Q: Which surface does this minibinder cover on its target, N-acetylneuraminate lyase from Planctomycetota?

The target is: MPPPFAGIWPAMLTPTTSDGRANLPACETLVDLFARQQLGGIYLVGSTGGWPLFSVAERKEIAATVVKAAAGRIPVMVHVGAVSTADAVELAEHAAGLGADAVSAVGPIYYKHPAEVAFGFYRRLGAATPLPLFAYHLSGVNQSSLGPRDVAARLLDIPTVAGMKITDHDLFPFGLIRGVAGDRLRLFSGADEVMCHAVLSGACGAIGTFYNLWGPSCAAARAATEGGDVAAGRAFMLRFQSAIADALAGGVWSFLRAGMRLKYGLDVGMPRPPLGSSDGVWSDEQVRELLARVDGPA

The starting binder is: MTREEMAAFLDYLAELAEEVDDPGEAVARIEEWLEDNGLADAWDENYADPDSPGYNMLLVMWAMASSPAGQRQLRYLFV

Predicted complex (target, then binder):
Amino acid sequence: MPPPFAGIWPAMLTPTTSDGRANLPACETLVDLFARQQLGGIYLVGSTGGWPLFSVAERKEIAATVVKAAAGRIPVMVHVGAVSTADAVELAEHAAGLGADAVSAVGPIYYKHPAEVAFGFYRRLGAATPLPLFAYHLSGVNQSSLGPRDVAARLLDIPTVAGMKITDHDLFPFGLIRGVAGDRLRLFSGADEVMCHAVLSGACGAIGTFYNLWGPSCAAARAATEGGDVAAGRAFMLRFQSAIADALAGGVWSFLRAGMRLKYGLDVGMPRPPLGSSDGVWSDEQVRELLARVDGPA
Amino acid sequence: MTREEMAAFLDYLAELAEEVDDPGEAVARIEEWLEDNGLADAWDENYADPDSPGYNMLLVMWAMASSPAGQRQLRYLFV
């Protein structure tokens, strides 16, 4: 049986209706898709999911829908980060009441804070819920002099902290954190571009935007790399990085919308403004070429 | 916003994040910039209200703009 916090976890898109509300039936469809693909889990309403643009009430509604639809078939980690600690606590308590598998939170981003403010926040969340807690670290957001080993030691003092999501191309901190914490802190890479590279640095999984579209291919490549097939991992990552670069050049959100429609028959809608650009233009041919580049010939 | 408009906004946020440490000042400067560029309607009209979801997004974007990793994520999410 695989560990519960490992493998490939889509940072789930939040489908929207034409009036910008969360499209709950489409959320259920995504959950079913990811469960049938046997992916590692679902990371719900993070940055990709648009957390700052949804009210606490809307986030609770999405979480309830997704946890119910998952029905224990696939782990659900609910992002509960918020501008206010009170809102984050409320979301964390609600996620526990739903029976979610874990919570995650980006640290305080309201001010450029000393490290003690960030750890105080995680202590408050850890006290509010019995669920495993994953600290989300976006490199450079926290203005802290603490090195990765001190960060790990501080997080280990919080009993419910089970790991971290780290979004950075710099993988050196992963190994330093793992050296201190071992398996006590499960490490997810948040940068899709270094998914397989992070395996060597001690990442047990990856959470990211492109796994909505390429979950199975990414899972296979990561498993091959973890099993020692470096050549397979390298070949996949070169194709994946190339596709990510082209998606960035042409408009990521419009690409994902077109890709989800073409590959899975699901229109995820336009994200709530200002998330995503309005003028990304992708022909079906362009989208199919990127899909095939990553997945291989049909 | 178009991709060109968003890229220009993200460049502005990167400059602002080096100049301003106060969230209230940051939001006020962002509001002015959006109005000066005819982009105020690209957002929830209450985005400067601390009780609105649009306000949260401005704070998140400004905080992320303070570093190269955050700037890459902003382009990833918004461009």
């Amino acid at each position: 049986m695989p560990p519960p916090f490992a493998g490939i976890w889509p940072a789930m898109l939040t489908p929207t209706t034409s009036d910008g509300r969360a499209n709950l039936p489409a959320c259920e469809t995504l959950v079913d898709l990811f469960a049938r693909q046997q992916l590692g889990g679902i990371y719900l309403v993070g940055s990709t999911g648009g957390w700052p643009l949804f009210s606490v009430a809307e986030r609770k509604e999405i979480a309830a829908t997704v946890v119910k639809a998952a029905a224990g078939r696939i782990p659900v980690m609910v992002h509960v980060g918020a501008v206010s600690t009170a809102d984050a606590v409320e979301l964390a308590e609600h996620a526990a009441g739903l029976g979610a598998d874990a919570v995650s939170a980006v640290g305080p981003i309201y001010y450029k804070h000393p490290a003690e403010v960030a750890f105080g926040f995680y202590r408050r969340l850890g006290a509010a819920t019995p669920l495993p807690l994953f600290a989300y670290h976006l490199s450079g957001v926290n203005q802290s002099s603490l090195g990765p080993r001190d960060v790990a030691a501080r997080l280990l003092d919080i009993p419910t902290v089970a790991g971290m999501k780290i979004t950075d191309h710099d993988l050196f901190p992963f190994g330093l954190i793992r050296g201190v914490a071992g398996d006590r802190l499960r490490l997810f890479s948040g940068a899709d571009e270094v998914m397989c590279h992070a395996v060597l640095s001690g990442a047990c999984g990856a959470i990211g935007t492109f796994y909505n579209l390429w979950g199975p291919s990414c899972a296979a490549a990561r498993a091959a790399t973890e099993g020692g097939d470096v050549a397979a991992g390298r070949a996949f990552m070169l194709r994946f990085q190339s596709a990510i670069a082209d998606a960035l050049a042409g408009g990521v959100w419009s690409f994902l919308r077109a890709g989800m429609r073409l590959k899975y028959g699901l229109d995820v809608g336009m994200p709530r403004p200002p998330l995503g650009s309005s003028d990304g233009v992708w022909s079906d041919e362009q989208v199919r070429e990127l899909l095939a580049r990553v997945d291989g010939p049909a | 916003m178009t991709r060109e408009e968003m890229a220009a906004f993200l460049d502005y946020l990167a400059e602002l994040a080096e100049e301003v440490d106060d969230p209230g000042e940051a939001v006020a400067r962002i509001e002015e910039w959006l109005e000066d560029n005819g982009l105020a309607d690209a957002w929830d009209e209450n985005y400067a209200d601390p009780d609105s979801p649009g306000y949260n997004m401005l704070l998140v974007m400004w905080a992320m703009a303070s570093s190269p990793a955050g700037q890459r994520q902003l382009r990833y999410l918004f461009v």

A: It covers a patch of loops, helices and strands where hydrophobic side chains lie among charged groups and exposed backbone. All structures here, and all verdicts on binding, are computed rather than measured.

Q: What comes of glutamine in place of Gly54 and valine in place of Leu59, in the binder's third helix?

A: Predicted binding is improved, and this candidate becomes the working design. Gln54 hydrogen-bonds to the backbone of target Pro273, where glycine has no steady partner. Position 59 trades a graze of target Val83 for packing against Tyr110. Either substitution could be responsible.

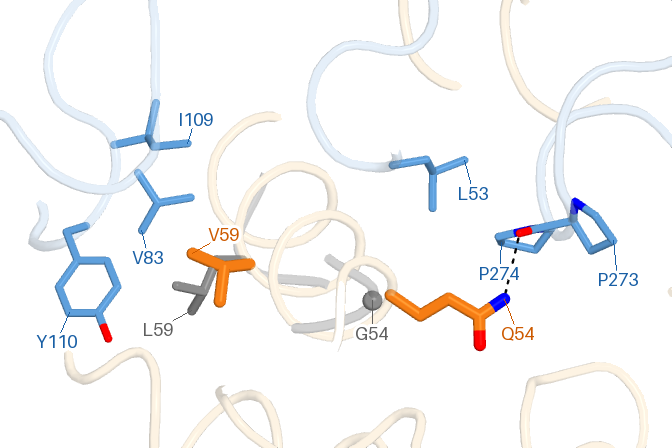
Valine in place of Leu59 and glutamine in place of Gly54 near target Val83, Tyr110 and Pro273, with old side chains gray, new ones orange and target residues blue. Throughout, dashed lines are the polar contacts of just the one model drawn; only those that persist from model to model count as bonds in the text.

Q: And glycine in place of Gln54, with arginine in place of Tyr76 in the fourth helix?

A: The pair is inferior by the score. Arg76 forms a salt bridge with target Glu193 but gives up tyrosine's packing on target Phe210, while Gly54 loses the bond to target Pro273.

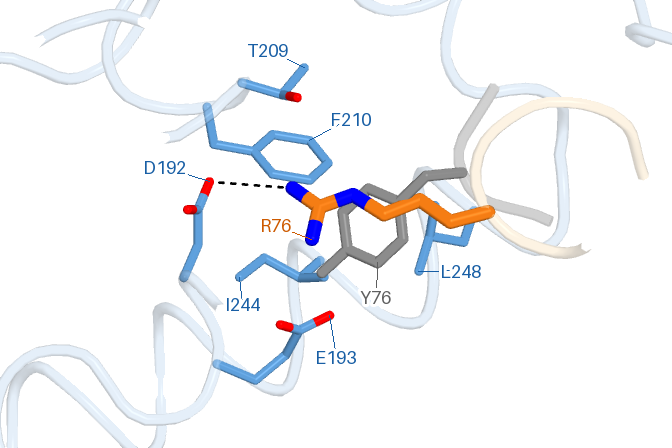
Arginine in place of Tyr76, near target Glu193, Phe210 and Leu248.

Q: Near the binder's ends, what about valine in place of Arg3 and aspartate in place of Val79?

A: They are predicted to destabilize the complex. Asp79 gains hydrogen bonds to the target backbone at Val252 and Trp253, but valine cannot reproduce arginine's salt bridge with target Asp279 or its bond to Ala249.

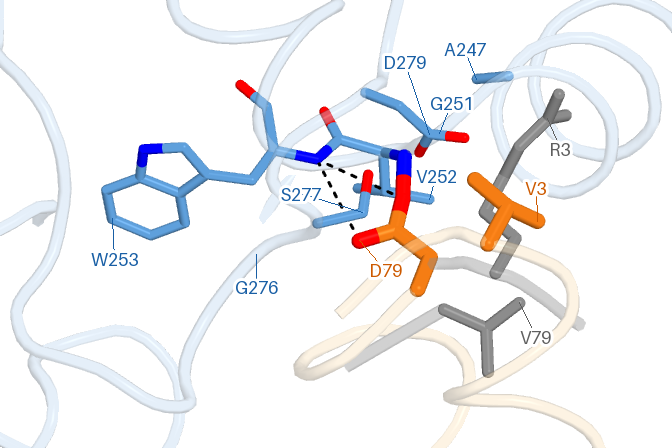
Valine in place of Arg3 and aspartate in place of Val79, near target Val252, Trp253 and Asp279.

Q: How do methionine in place of Pro53 and isoleucine in place of Tyr76 fare?

A: Predicted affinity falls. Met53 reaches beyond target Leu53 to Phe54 and Ser55, while Ile76 exchanges target Glu193 and Phe210 for Val252. Both replacements for Tyr76 lose Phe210, suggesting that the aromatic ring matters, though neither comes alone.

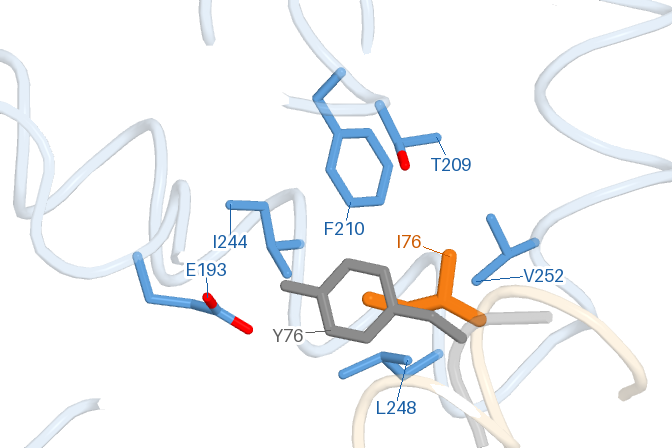
Isoleucine in place of Tyr76, near target Phe210, Leu248 and Val252.

Q: What about aspartate in place of Leu77 and serine in place of Phe78?

A: The modelled interface deteriorates. Leucine packs against target Ser47 and phenylalanine against Pro274 and Leu275, whereas their replacements only brush the target. Small polar groups probably cover this largely nonpolar patch poorly.

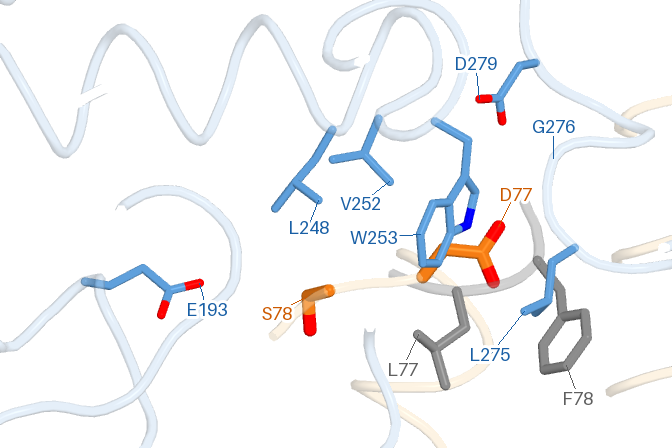
Aspartate in place of Leu77 and serine in place of Phe78 near target Trp253 and Leu275, with the old binder overlaid on the new pose.

Q: And methionine in place of Phe78 alone?

A: This is predicted to stabilize the complex and is carried forward. Met78 keeps target Pro274, loses Leu275 and forms backbone hydrogen bonds with Gly276 and Ser277. Binder Val79 also settles against target Leu248 and Val252. A flexible hydrophobic side chain may let the tail seat better.

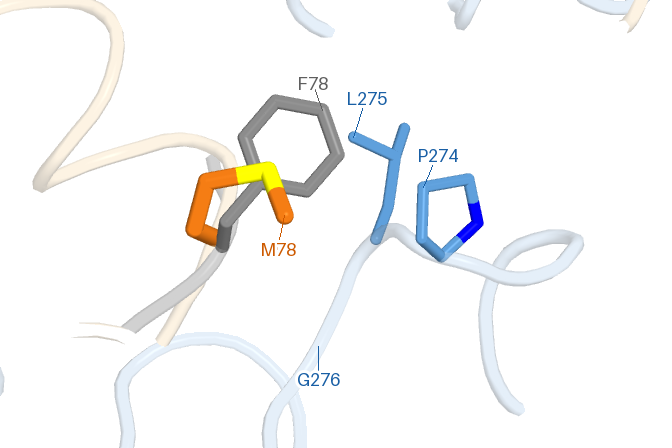
Methionine in place of Phe78, beside target Pro274, Leu275 and Gly276.

Q: What follows from glutamate in place of both Ala48 and Gln73?

A: Predicted binding is unchanged, so neither is kept. Glu73 turns light contact with target Ser47 and Tyr136 into hydrogen bonds, perhaps offset by the cost of burying a charge. Binder loop position 48 has no steady contact either way.

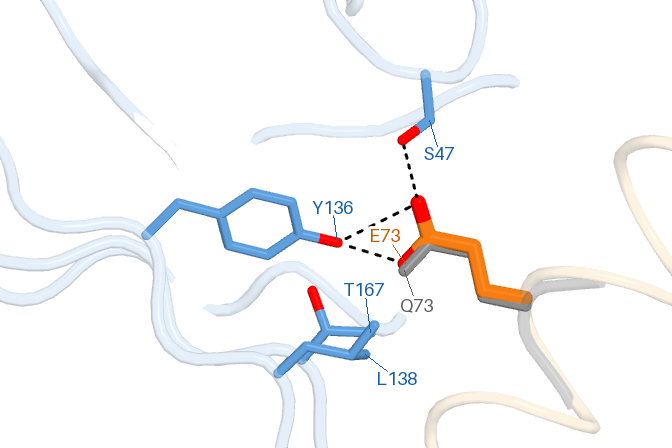
Glutamate in place of Gln73, near target Ser47 and Tyr136.

Q: Suppose glutamate in place of Gln73 comes with alanine in place of Ser66?

A: The candidate is level with the working design by the score. Glu73 makes the same bonds, while Ala66 gives up serine's faint contact with target Gly140 and Val141.

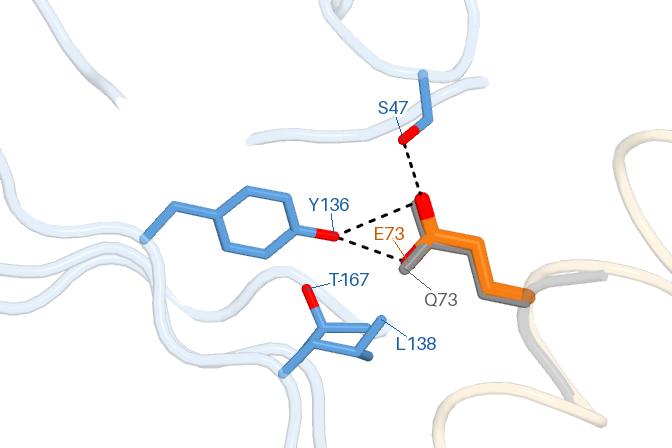
Glutamate in place of Gln73, among target Ser47, Tyr136, Leu138 and Thr167.

Q: What about serine in place of Met1 and alanine in place of Val59?

A: Predicted affinity falls sharply. Ser1 retains the backbone bonds to target Ser278, and Ala59 still meets target Tyr110, so local contacts do not explain it. Elsewhere, binder Ala17 and Asp21 lose their hold on target Lys112, which may contribute.

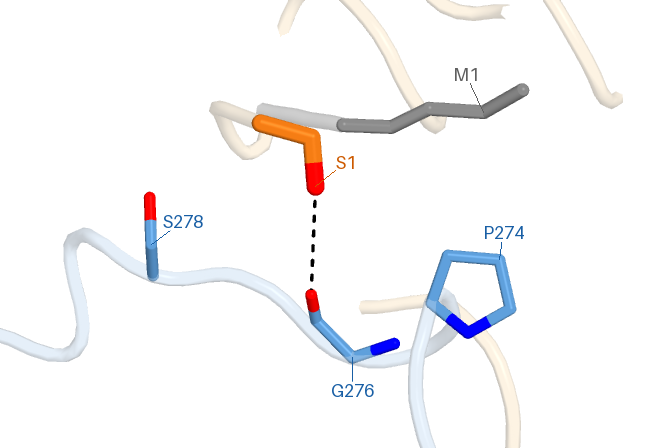
Serine in place of Met1, near target Pro274, Gly276 and Ser278.

Q: In the second helix, how do isoleucine in place of Glu31 and tyrosine in place of Trp33 do?

A: They are superior by the score, and both join the working design. Neither position steadily touches the target before or after. An effect on the binder's own fold is possible, but the contacts offer no explanation.

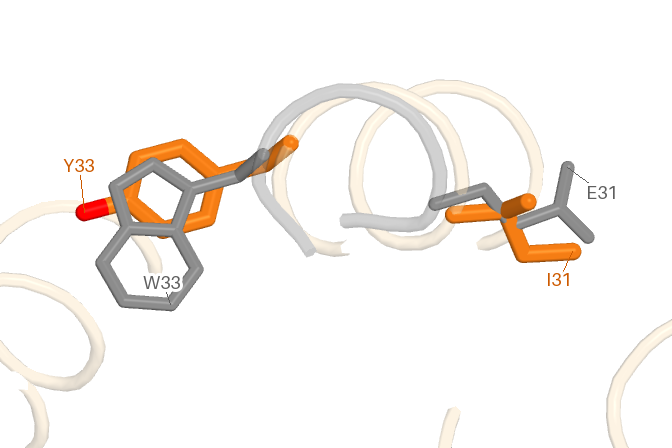
Isoleucine in place of Glu31 and tyrosine in place of Trp33, with no target residue close enough to draw.

Q: And alanine in place of Glu18, with histidine in place of Met64?

A: Predicted affinity holds steady, and neither is adopted. His64 rests against target Leu138 and Val141, where methionine lacks a steady contact in the working design. Binder position 18 stays off the interface.

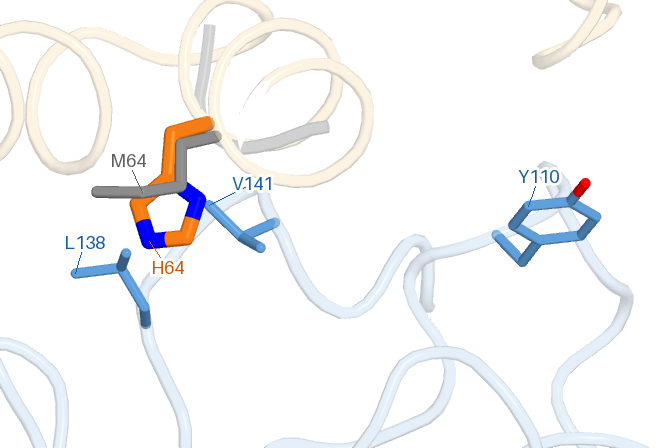
Histidine in place of Met64, near target Leu138 and Val141.

Q: What do leucine in place of Val60 and glutamine in place of Trp62 bring?

A: The modelled interface is about as good as before, so the working design stands. Leu60 keeps target Trp51 and swaps Pro52 for Ile109, plausibly an even hydrophobic trade. Both residues at binder position 62 merely skim the target.

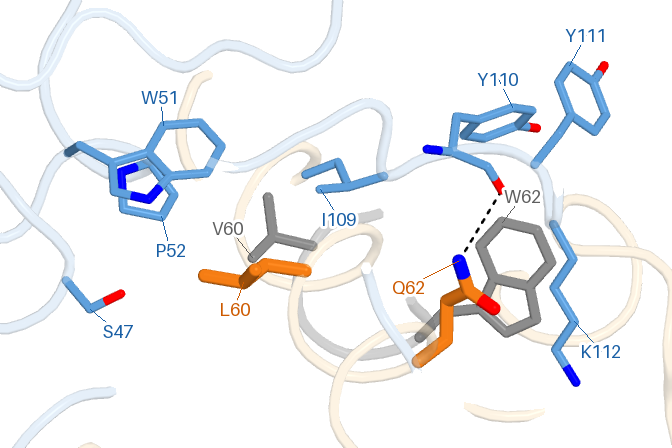
Leucine in place of Val60 and glutamine in place of Trp62, near target Trp51, Pro52 and Ile109.

Q: In the first helix, what about isoleucine in place of Met6 and aspartate in place of Glu18?

A: They leave predicted binding unchanged and are not kept. Ile6 touches target Ser277 as well as the original partner, Ser278, while binder position 18 still has no lasting contact.

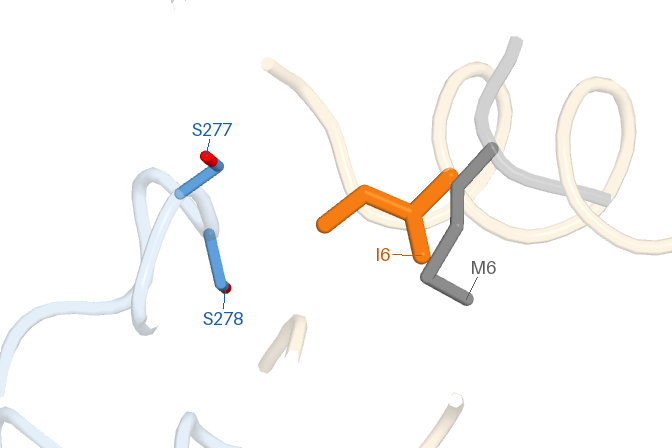
Isoleucine in place of Met6, beside target Ser277 and Ser278.

Q: What does glycine in place of Met78 do?

A: Predicted binding is greatly reduced. Gly78 still bonds to the target backbone, but binder Val79 loses its packing against target Leu248 and its hydrogen bond to Val252. Glycine's conformational freedom probably loosens a tail that methionine, and less effectively phenylalanine, helps to position.

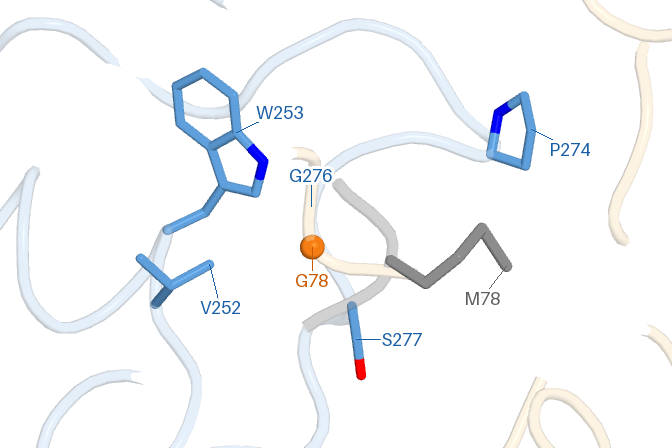
Glycine in place of Met78, near target Val252, Gly276 and Ser277.

Q: And phenylalanine in place of Trp43, with proline in place of Val79?

A: The candidate roughly ties by the score and is set aside. Either aromatic ring at binder loop position 43 covers target Pro274. Pro79 makes only glancing contacts and lacks valine's backbone bond to target Val252, so that bond alone seems unlikely to explain the Gly78 result.

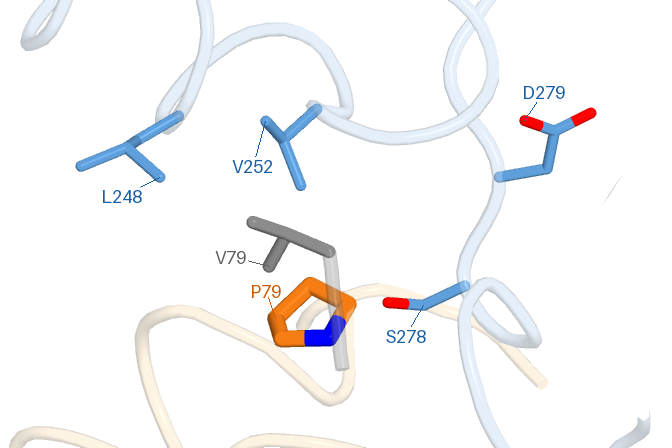
Proline in place of Val79, near target Leu248 and Val252.

Q: How about glutamine in place of Met6, together with glutamate in place of Gln73?

A: Predicted binding is reduced, although Gln6 still lies against target Ser278 and Glu73 again bonds to target Ser47 and Tyr136. Since the other Glu73 candidates are neutral, suspicion falls on Gln6, but its effect is not isolated.

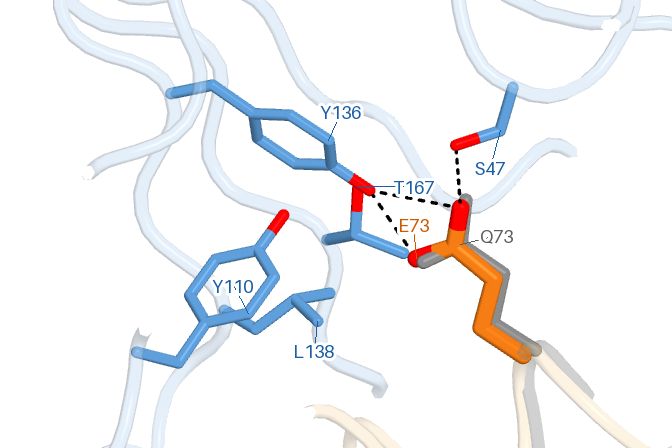
Glutamate in place of Gln73, near target Ser47, Tyr110 and Tyr136.

Q: What happens with asparagine in place of Asp44, in a binder loop?

A: The modelled interface deteriorates. The substitution removes a negative charge and a marginal contact with target Pro273, too little contact to account clearly for the decline.

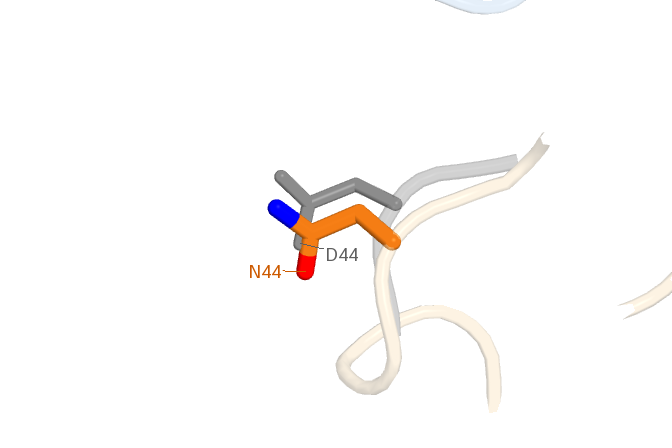
Asparagine in place of Asp44, with no target residue close enough to draw.

Q: Which design is best overall?

A: The one carrying Ile31, Tyr33, Gln54, Val59 and Met78. It is far superior to the start by the score, and its interface is confidently predicted, although the early contacts of Gln54 and Val59 do not persist.

Its sequence is: MTREEMAAFLDYLAELAEEVDDPGEAVARIIEYLEDNGLADAWDENYADPDSPQYNMLVVMWAMASSPAGQRQLRYLMV

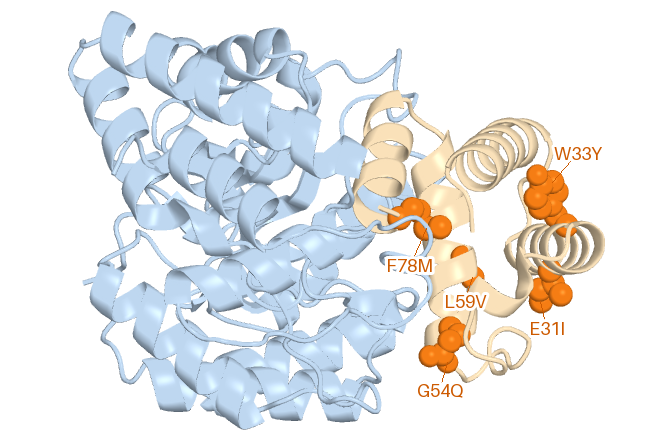
The whole final complex, with the target pale blue, the binder pale orange and side chains that differ from the start as orange spheres.

Q: What does this target want from a binder?

A: The predictions favor a hydrophobic end to the fourth helix: aromatic Tyr76 against target Phe210 and Leu248, Leu77 against target Ser47 and Leu275, and Met78 with its backbone bonded to target Ser277 and Ser278. Nonpolar binder residues at 53, 57 and 60 cover target Trp51 through Phe54, and an aromatic ring at 43 suits target Pro274. Among the polar contacts, binder Arg3 bonds to the target backbone, while binder Asp21 and Arg72 pair with target Lys112 and Asp168, respectively.

In the binder, the predictions argue against Gly78 above all, and against Asn44. On evidence from paired substitutions, they also disfavor Ser1 with Ala59, small polar residues at 77 and 78, and replacing Arg3 or Tyr76. Extra contacts, like those of Glu73 or His64, do not necessarily raise predicted affinity.